Recognition of a Spirulina response regulator by a helical minibinder

The target is a response regulator from Spirulina, or possibly one domain of it. The binder is a helical miniprotein of 65 residues.

Target sequence: MKRRILLIDDDADVRSVVKLCLEMSQDWFVQAASSGMEGCAIAAHHPFDAILLDVMMPDLDGIATLERLRQQPQTQTVPVIFLTAKDPTEYEVFQGYDVQGVLSKLIEPLQFAAQVATLLDWPL

Starting binder: PRDDEDEELLERFLRFLERNREARRRNPAFSADVDRRIGELYDLLEEYLRARGAEELAARLARER

Here is the predicted structure of the unmutated complex.
Amino acid sequence: MKRRILLIDDDADVRSVVKLCLEMSQDWFVQAASSGMEGCAIAAHHPFDAILLDVMMPDLDGIATLERLRQQPQTQTVPVIFLTAKDPTEYEVFQGYDVQGVLSKLIEPLQFAAQVATLLDWPL
Amino acid sequence: PRDDEDEELLERFLRFLERNREARRRNPAFSADVDRRIGELYDLLEEYLRARGAEELAARLARER
Repeated sequence: MKRRILLIDDDADVRSVVKLCLEMSQDWFVQAASSGMEGCAIAAHHPFDAILLDVMMPDLDGIATLERLRQQPQTQTVPVIFLTAKDPTEYEVFQGYDVQGVLSKLIEPLQFAAQVATLLDWPL
Repeated sequence: PRDDEDEELLERFLRFLERNREARRRNPAFSADVDRRIGELYDLLEEYLRARGAEELAARLARER
């Protein structure tokens, strides 16, 4: 029952801390990608149970990355959770996208595993 | 190379902590238990570093708390 998570974020500091928090909190495998294009390429060739996707990235941003993921057969139905540096009071801008929720990448890193599990209805 | 990776992780962690502190300042609704949460982040990284055998970096982290 080891979950496989793809973390797509161009910020090396956030990427390192989020991966650490998730893997130390739960028996999950986290593979990280530093861009939307890299993330899509990895996900096309490996199965994942969920994708944590940074919204604000240069080149291919998170919304464009989500659209591309939904066009790929292996990721069409993989749940996606947006990561943002925005304050939770600003999350309504993400309503209507095909994601399971939105998490702050800066405020609650130790709660990431619990928050991910809650959004995806996974047992802890 | 392994020592370089662990040192880089420590530096990224410290930079992240400063950004986290600033983000919480801007949103006081998340300020409850701030000291406990910061302590827990330090505990997590220290545990990780010791598990990897990076004892000097773990000791440095503990001194900087």

The site combines a target helix, bearing Ala12, Asp13, Val14, Ser16, Val17, Leu20, Cys21 and Met24, with the loop residues Asp11 and Lys105 through Leu110. The binder lays its first two helices against this surface. All structures here are computed, so every effect on binding is a prediction and has not been measured. Each mutant is built on the best design so far, the incumbent, and compared with it.

The first edit, F16Y in the binder's first helix, is predicted to improve binding. Phe16 rests against the target's Val14, Val17, Leu106 and Pro109. Tyrosine keeps the valine contacts, gives up the other two, and forms hydrogen bonds to the backbone of target Lys105 and Ile107. The added hydroxyl probably helps because a loop leaves backbone groups free to pair, while the ring still covers the nonpolar face of the helix. This mutant becomes the incumbent.

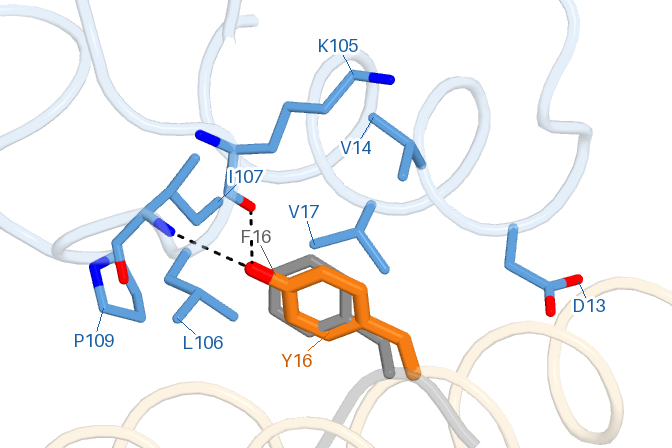
F16Y, with the old side chain in gray, the new one in orange, and target residues including Val14, Val17, Lys105 and Ile107 in blue. In every panel, a dashed line is a polar contact in that particular model; the text counts only contacts that most of the models share.

R15Q, one position earlier, is predicted to impair binding. The binder's Arg15 both lies against target Asp13 and forms a salt bridge with it, whereas neutral glutamine keeps only the packing. Binder Arg12 takes up a bridge to Asp13 but loses its hydrogen bond to target Ser16. The substitute pairing appears to be poor compensation, and Arg15 stays.

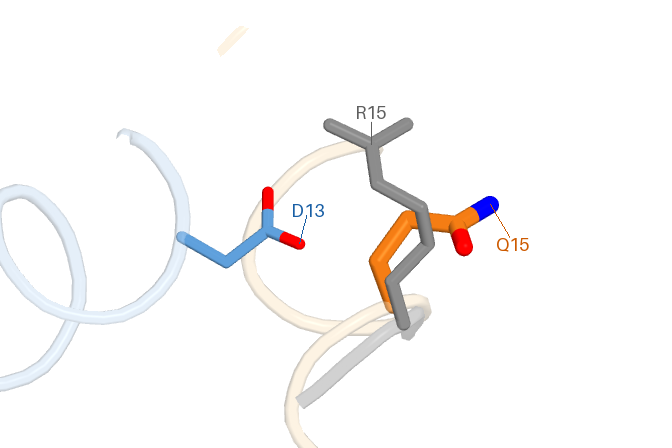
R15Q beside target Asp13.

In the second helix, R37S leaves predicted binding essentially unchanged. Binder Arg37 packs against target Glu108 and Pro109 and forms a salt bridge with the glutamate, while serine only grazes Glu108 and Leu110. The bridge evidently contributes little overall, perhaps because pairing charges costs water contacts and side-chain freedom. The incumbent stands.

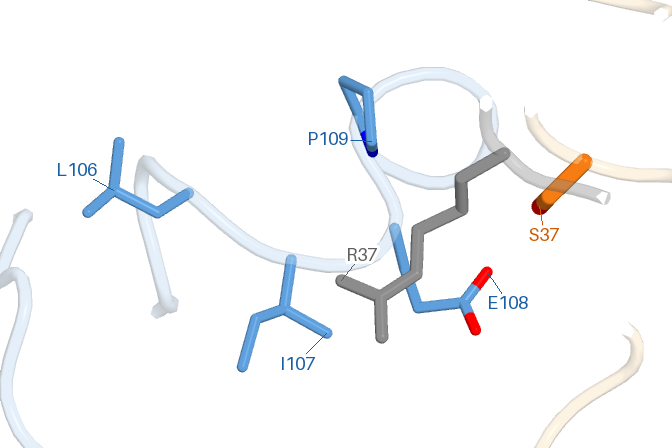
R37S near target Leu106, Ile107, Glu108 and Pro109.

Y48D, farther along that helix, is predicted to impair binding. The ring of binder Tyr48 covers target Leu20 and Met24, but aspartate reaches only Leu20. Elsewhere, binder Tyr16 gains some packing and loses its hydrogen bond to target Ile107. A short, charged side chain is likely a poor cover for this hydrophobic patch, and the edit is dropped.

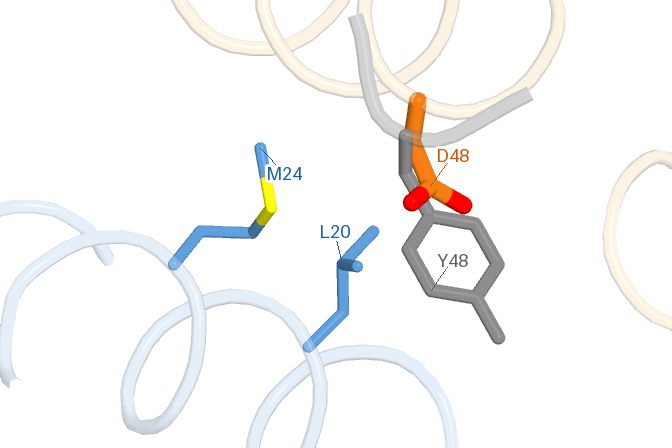
Y48D beside target Leu20 and Met24.

With R37W, binding is predicted to improve. Tryptophan gives up the arginine's salt bridge to target Glu108, retains the contact with Pro109, and makes a hydrogen bond to the backbone of Ile107. The binder's Asn20 also comes to rest against target Leu106. Taken with the neutral serine result, this suggests that the position has little need of charge but benefits from a broad, rigid ring against the loop. Trp37 joins Tyr16 in the incumbent.

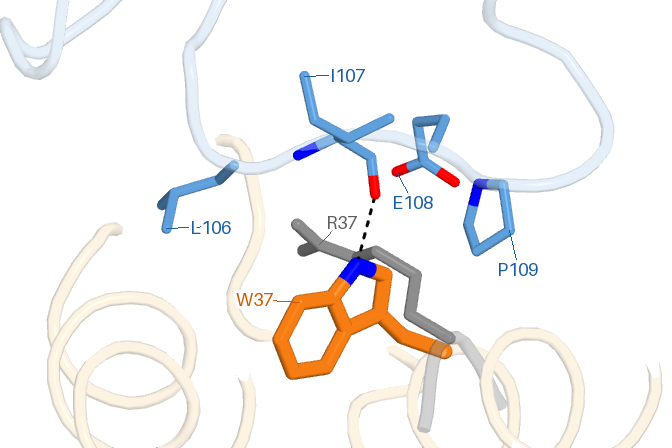
R37W alongside the target loop from Leu106 to Pro109.

The next mutant combines A29G, E40R and E47A, all in the second helix, and is predicted to impair binding severely. Gly29 loses the alanine's contact with target Pro88, and Ala47 loses the glutamate's contact with Met24. Binder Glu40 packs against target Pro109 and Leu110, although it lies near the like charge of Glu108; arginine removes that repulsion but only brushes Leu110. Binder Tyr16 also loses its bond to target Ile107. Packing thins at all three edited positions, and glycine may weaken the helix, but no single edit can be blamed. None is kept.

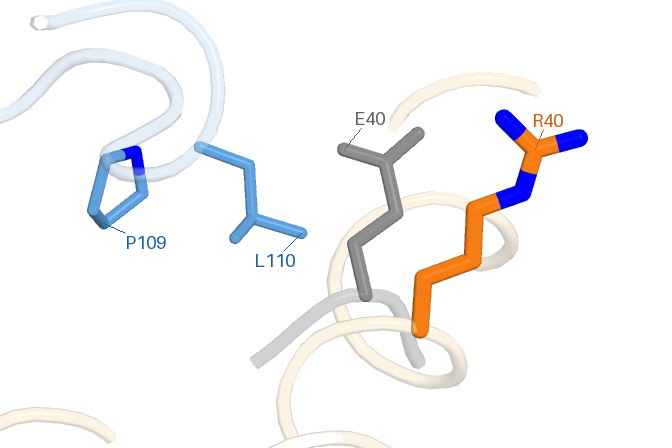
E40R next to target Pro109 and Leu110.

A large predicted impairment accompanies L9S, in the first helix. Binder Leu9 makes only glancing contact with target Ser16 and Leu20, yet with serine there the model finds no reliable placement for the binder. Such light contacts do not explain the loss. Leucine favors helices and may support the binder's own structure in a way that a small polar residue cannot. It is retained.

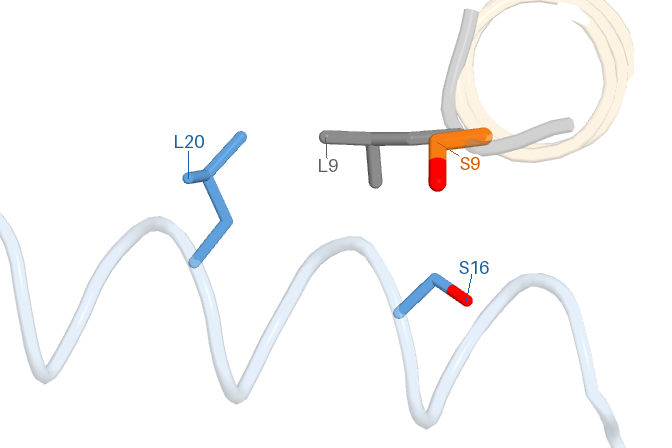
L9S near target Ser16 and Leu20.

R12H, a turn along the same helix, is predicted to improve binding. Both side chains lie against the target's Ala12, Asp13 and Ser16, but the hydrogen bond moves from Ser16 with arginine to Asp13 with histidine. Binder Trp37 gains contact with target Leu106, while binder Arg19 loses a salt bridge to Asp13. The compact ring may fit this surface at less cost in flexibility, and it removes a positive charge from the vicinity of the target's own Arg15. His12 is carried forward.

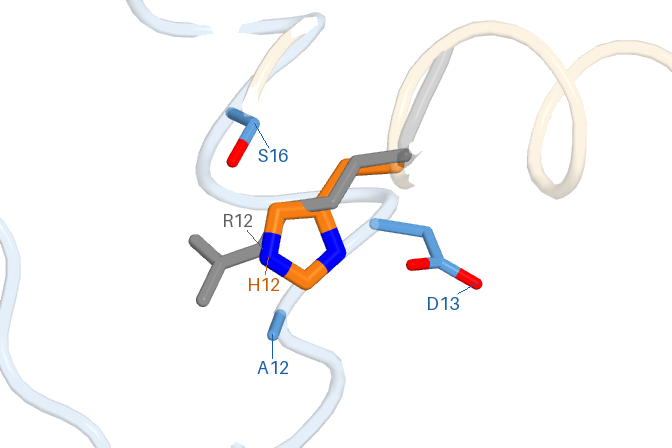
R12H against target Ala12, Asp13 and Ser16.

L9G is predicted to impair binding greatly. In the incumbent, Leu9 rests on target Ser16, whereas glycine has no lasting contact with the target. Binder Glu40 also loses a hydrogen bond to the backbone of target Leu110. Serine and glycine share small size and a weaker preference for helices, so the two results suggest that leucine supplies bulk or helical stability beyond its modest contact. The incumbent is unchanged.

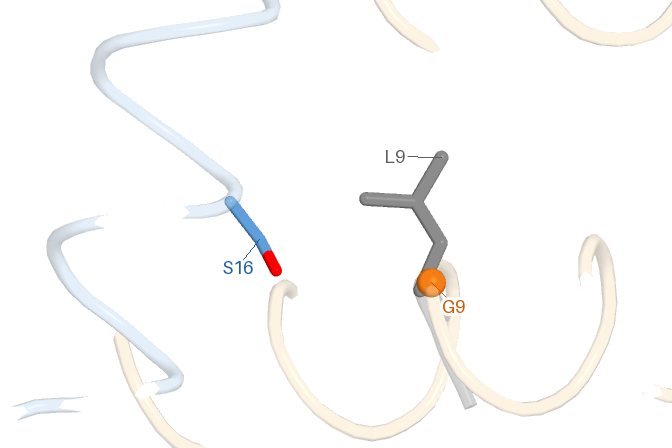
L9G beside target Ser16.

Binding is also predicted to be impaired by L41N, in the second helix. Binder Leu41 packs against target Pro109. With asparagine the binder shifts on the target, the new side chain merely skims Met24, and binder Asn20 and Trp37 both lose contact with target Leu106. An amide is probably ill suited to these nonpolar surroundings, where it would shed water without finding a hydrogen-bonding partner. Leu41 remains.

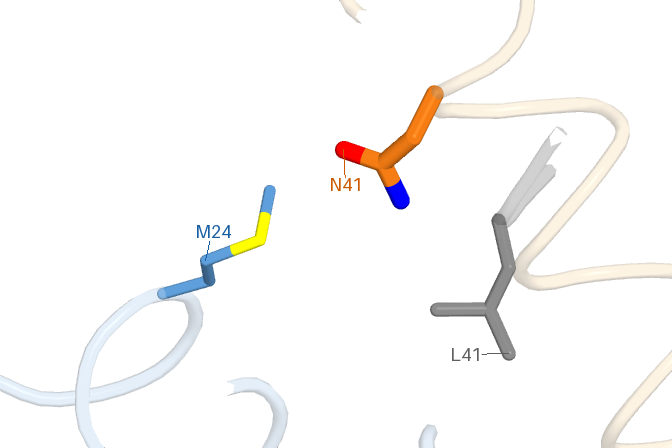
L41N near target Met24, with the old binder superimposed on the new pose.

Together, L9Y, H12W and Y16F in the first helix are predicted to impair binding sharply. The binder again changes position. Tyr9 leaves the leucine's place at target Ser16 for Leu20 and Met24, with a hydrogen bond to Glu23. Trp12 trades the histidine's bond to target Asp13 for one to Ser16 and touches Val17. Phe16 keeps only the contact with Asp13, losing the valines and the backbone bonds. The salt bridges from binder Arg15 to target Asp13 and from binder Arg19 to target Asp11 also disappear. Y16F reverses an earlier gain, but the larger rings may also displace the helix, and the effects cannot be separated. The mutant is set aside.

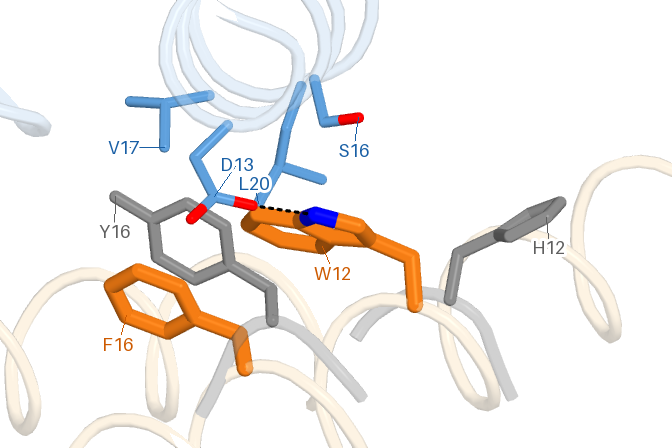
H12W and Y16F near target Asp13, Ser16, Val17 and Leu20, with the old binder superimposed on the new pose.

R19V, later in the first helix, is predicted to impair binding. Binder Arg19 forms a salt bridge with target Asp11 and packs against Val14, though it sits close to the positive Lys105. Valine makes no persistent contact, and binder Glu40 loses its bond to target Leu110. The arginine's reach and charge seem to outweigh the nearby repulsion, and it is kept.

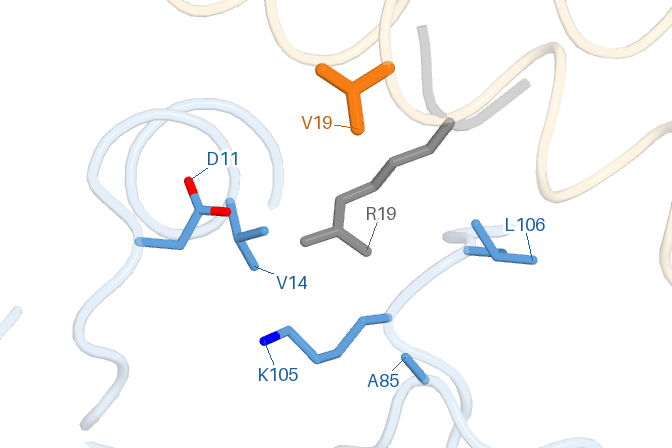
R19V near target Asp11, Val14 and Lys105.

The combination of H12K, R15E and R19Y is predicted to impair binding profoundly. It replaces the binder's three polar partners for target Asp11 and Asp13, and no dependable pose emerges, so the new contacts cannot be described. Glutamate would put a negative charge by Asp13, and tyrosine cannot form a salt bridge with Asp11. Both ideas agree with the single edits at these positions, although the share of each change is unknown. All three are discarded.

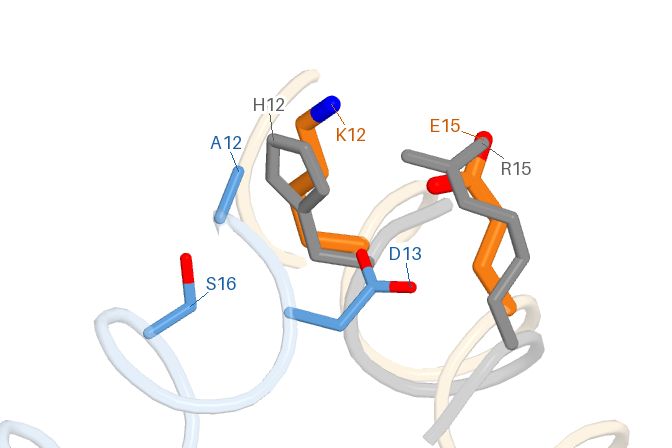
H12K and R15E near target Ala12, Asp13 and Ser16.

E47K, in the second helix, makes no appreciable difference to predicted binding. Lysine lies against target Met24 just as glutamate does. Since the charge can be reversed, the contact probably depends on the nonpolar stem that both side chains possess. The incumbent keeps Glu47.

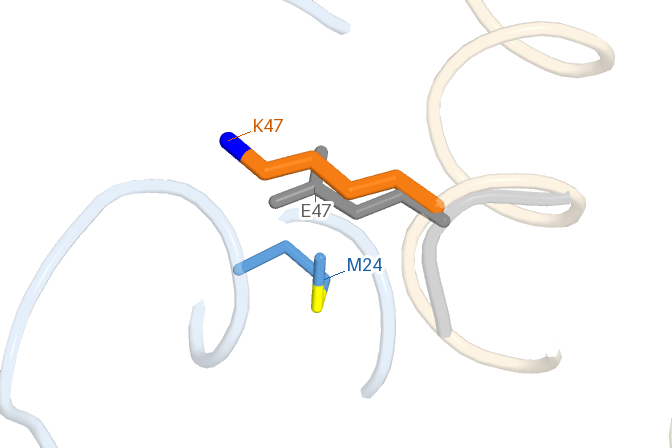
E47K beside target Met24.

A mutant carrying E40R, L44E and E47D in that helix is predicted to impair binding heavily. Arg40 loses the glutamate's packing on target Pro109 and Leu110 and its backbone hydrogen bond, and only grazes Leu110 and Gln111. Binder Leu44 sits among target Cys21, Pro109 and Leu110, whereas Glu44 lies against Met24 and Leu110. The shorter Asp47 no longer holds Met24, and binder Tyr16 loses its bond to target Ile107. Placing a charge in a hydrophobic patch is a plausible cause, but E40R is common to this mutant and an earlier severe loss, and neither is tested alone. The edits are not adopted.

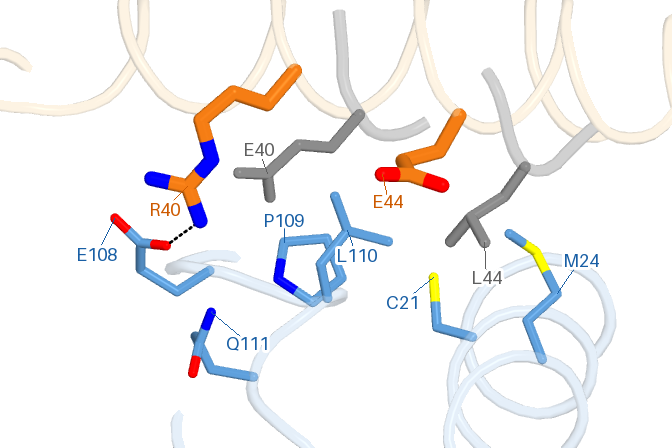
L44E and E40R near target Cys21, Met24, Pro109 and Leu110.

D3E, F13V and A23V together are predicted to improve binding. Binder position 3 has no steady contact with either side chain. Val13 lightly touches target Val17, as the phenylalanine does, and also Leu20, while position 23 remains at the fringe of Leu106. Elsewhere, binder Tyr16 gains packing on target Ile107, Phe30 on Leu106 and Leu41 on Val17. The edited residues' own contacts do not explain the gain, which may come from a subtle resettling of the helices. All three enter the incumbent, with no credit assignable to any one.

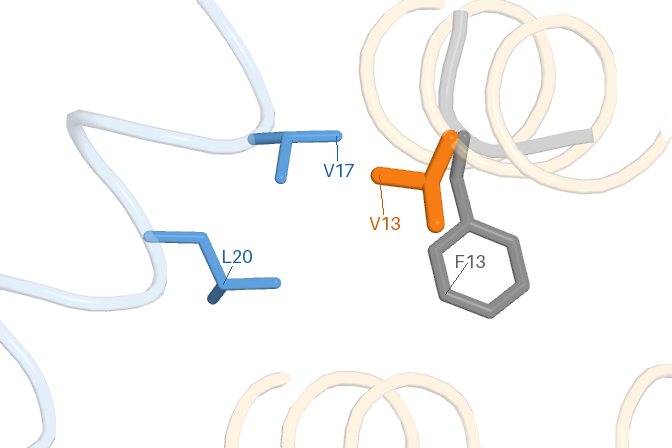
F13V near target Val17 and Leu20.

E55D, in the third helix, has no evident effect on predicted binding. Neither side chain makes a steady contact with the target, and the charge is conserved, so there is little for the interface to register. Glu55 stays.

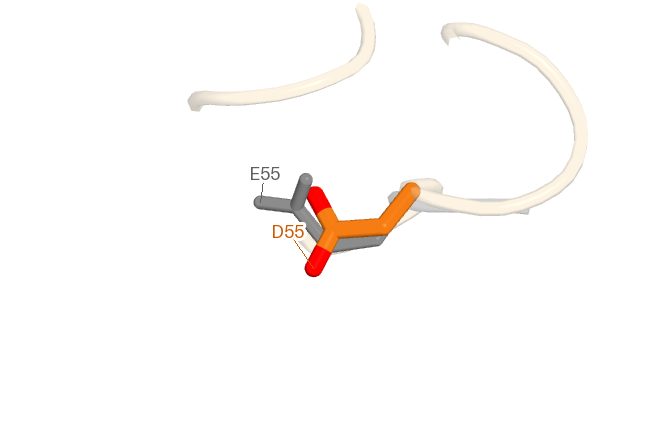
E55D, with no target residue close enough to be drawn.

The best design therefore carries D3E, R12H, F13V, Y16 in place of Phe16, A23V and R37W. Its interface is modeled with confidence, and it is predicted to bind far better than the starting binder.

Final binder: PREDEDEELLEHVLRYLERNREVRRRNPAFSADVDRWIGELYDLLEEYLRARGAEELAARLARER

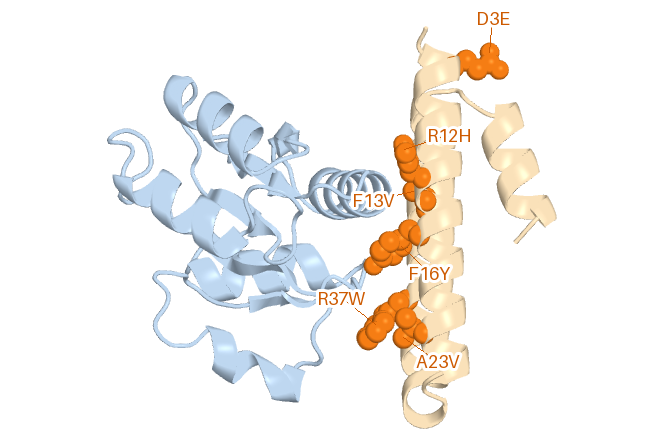
The final complex, with the target in pale blue, the binder in pale orange, and side chains that differ from the start as orange spheres.

The predictions favor a binder whose first helix answers the target's Asp11 and Asp13 with arginines at positions 15 and 19 and a compact hydrogen-bonding histidine at 12. At binder position 16 they favor tyrosine, whose ring covers target Val14 and Val17 while it bonds to the backbone of Lys105 and Ile107. Leucine is preferred at binder position 9 despite its limited contact.

On the second helix, the predictions favor mainly nonpolar surface: Trp37 against the target's Leu106 to Pro109, Leu41 against Val17, and Tyr48 over Leu20 and Met24. Keeping binder Glu40 and Leu44 against target Pro109 and Leu110 also looks prudent, on the weaker evidence of combined edits. Binder position 47 accepts a long side chain of either charge, and a salt bridge from position 37 to target Glu108 is dispensable. The changes to avoid are shrinking the binder's Leu9, removing the positive charges that face the target's aspartates, and putting short polar or charged side chains against its hydrophobic patch.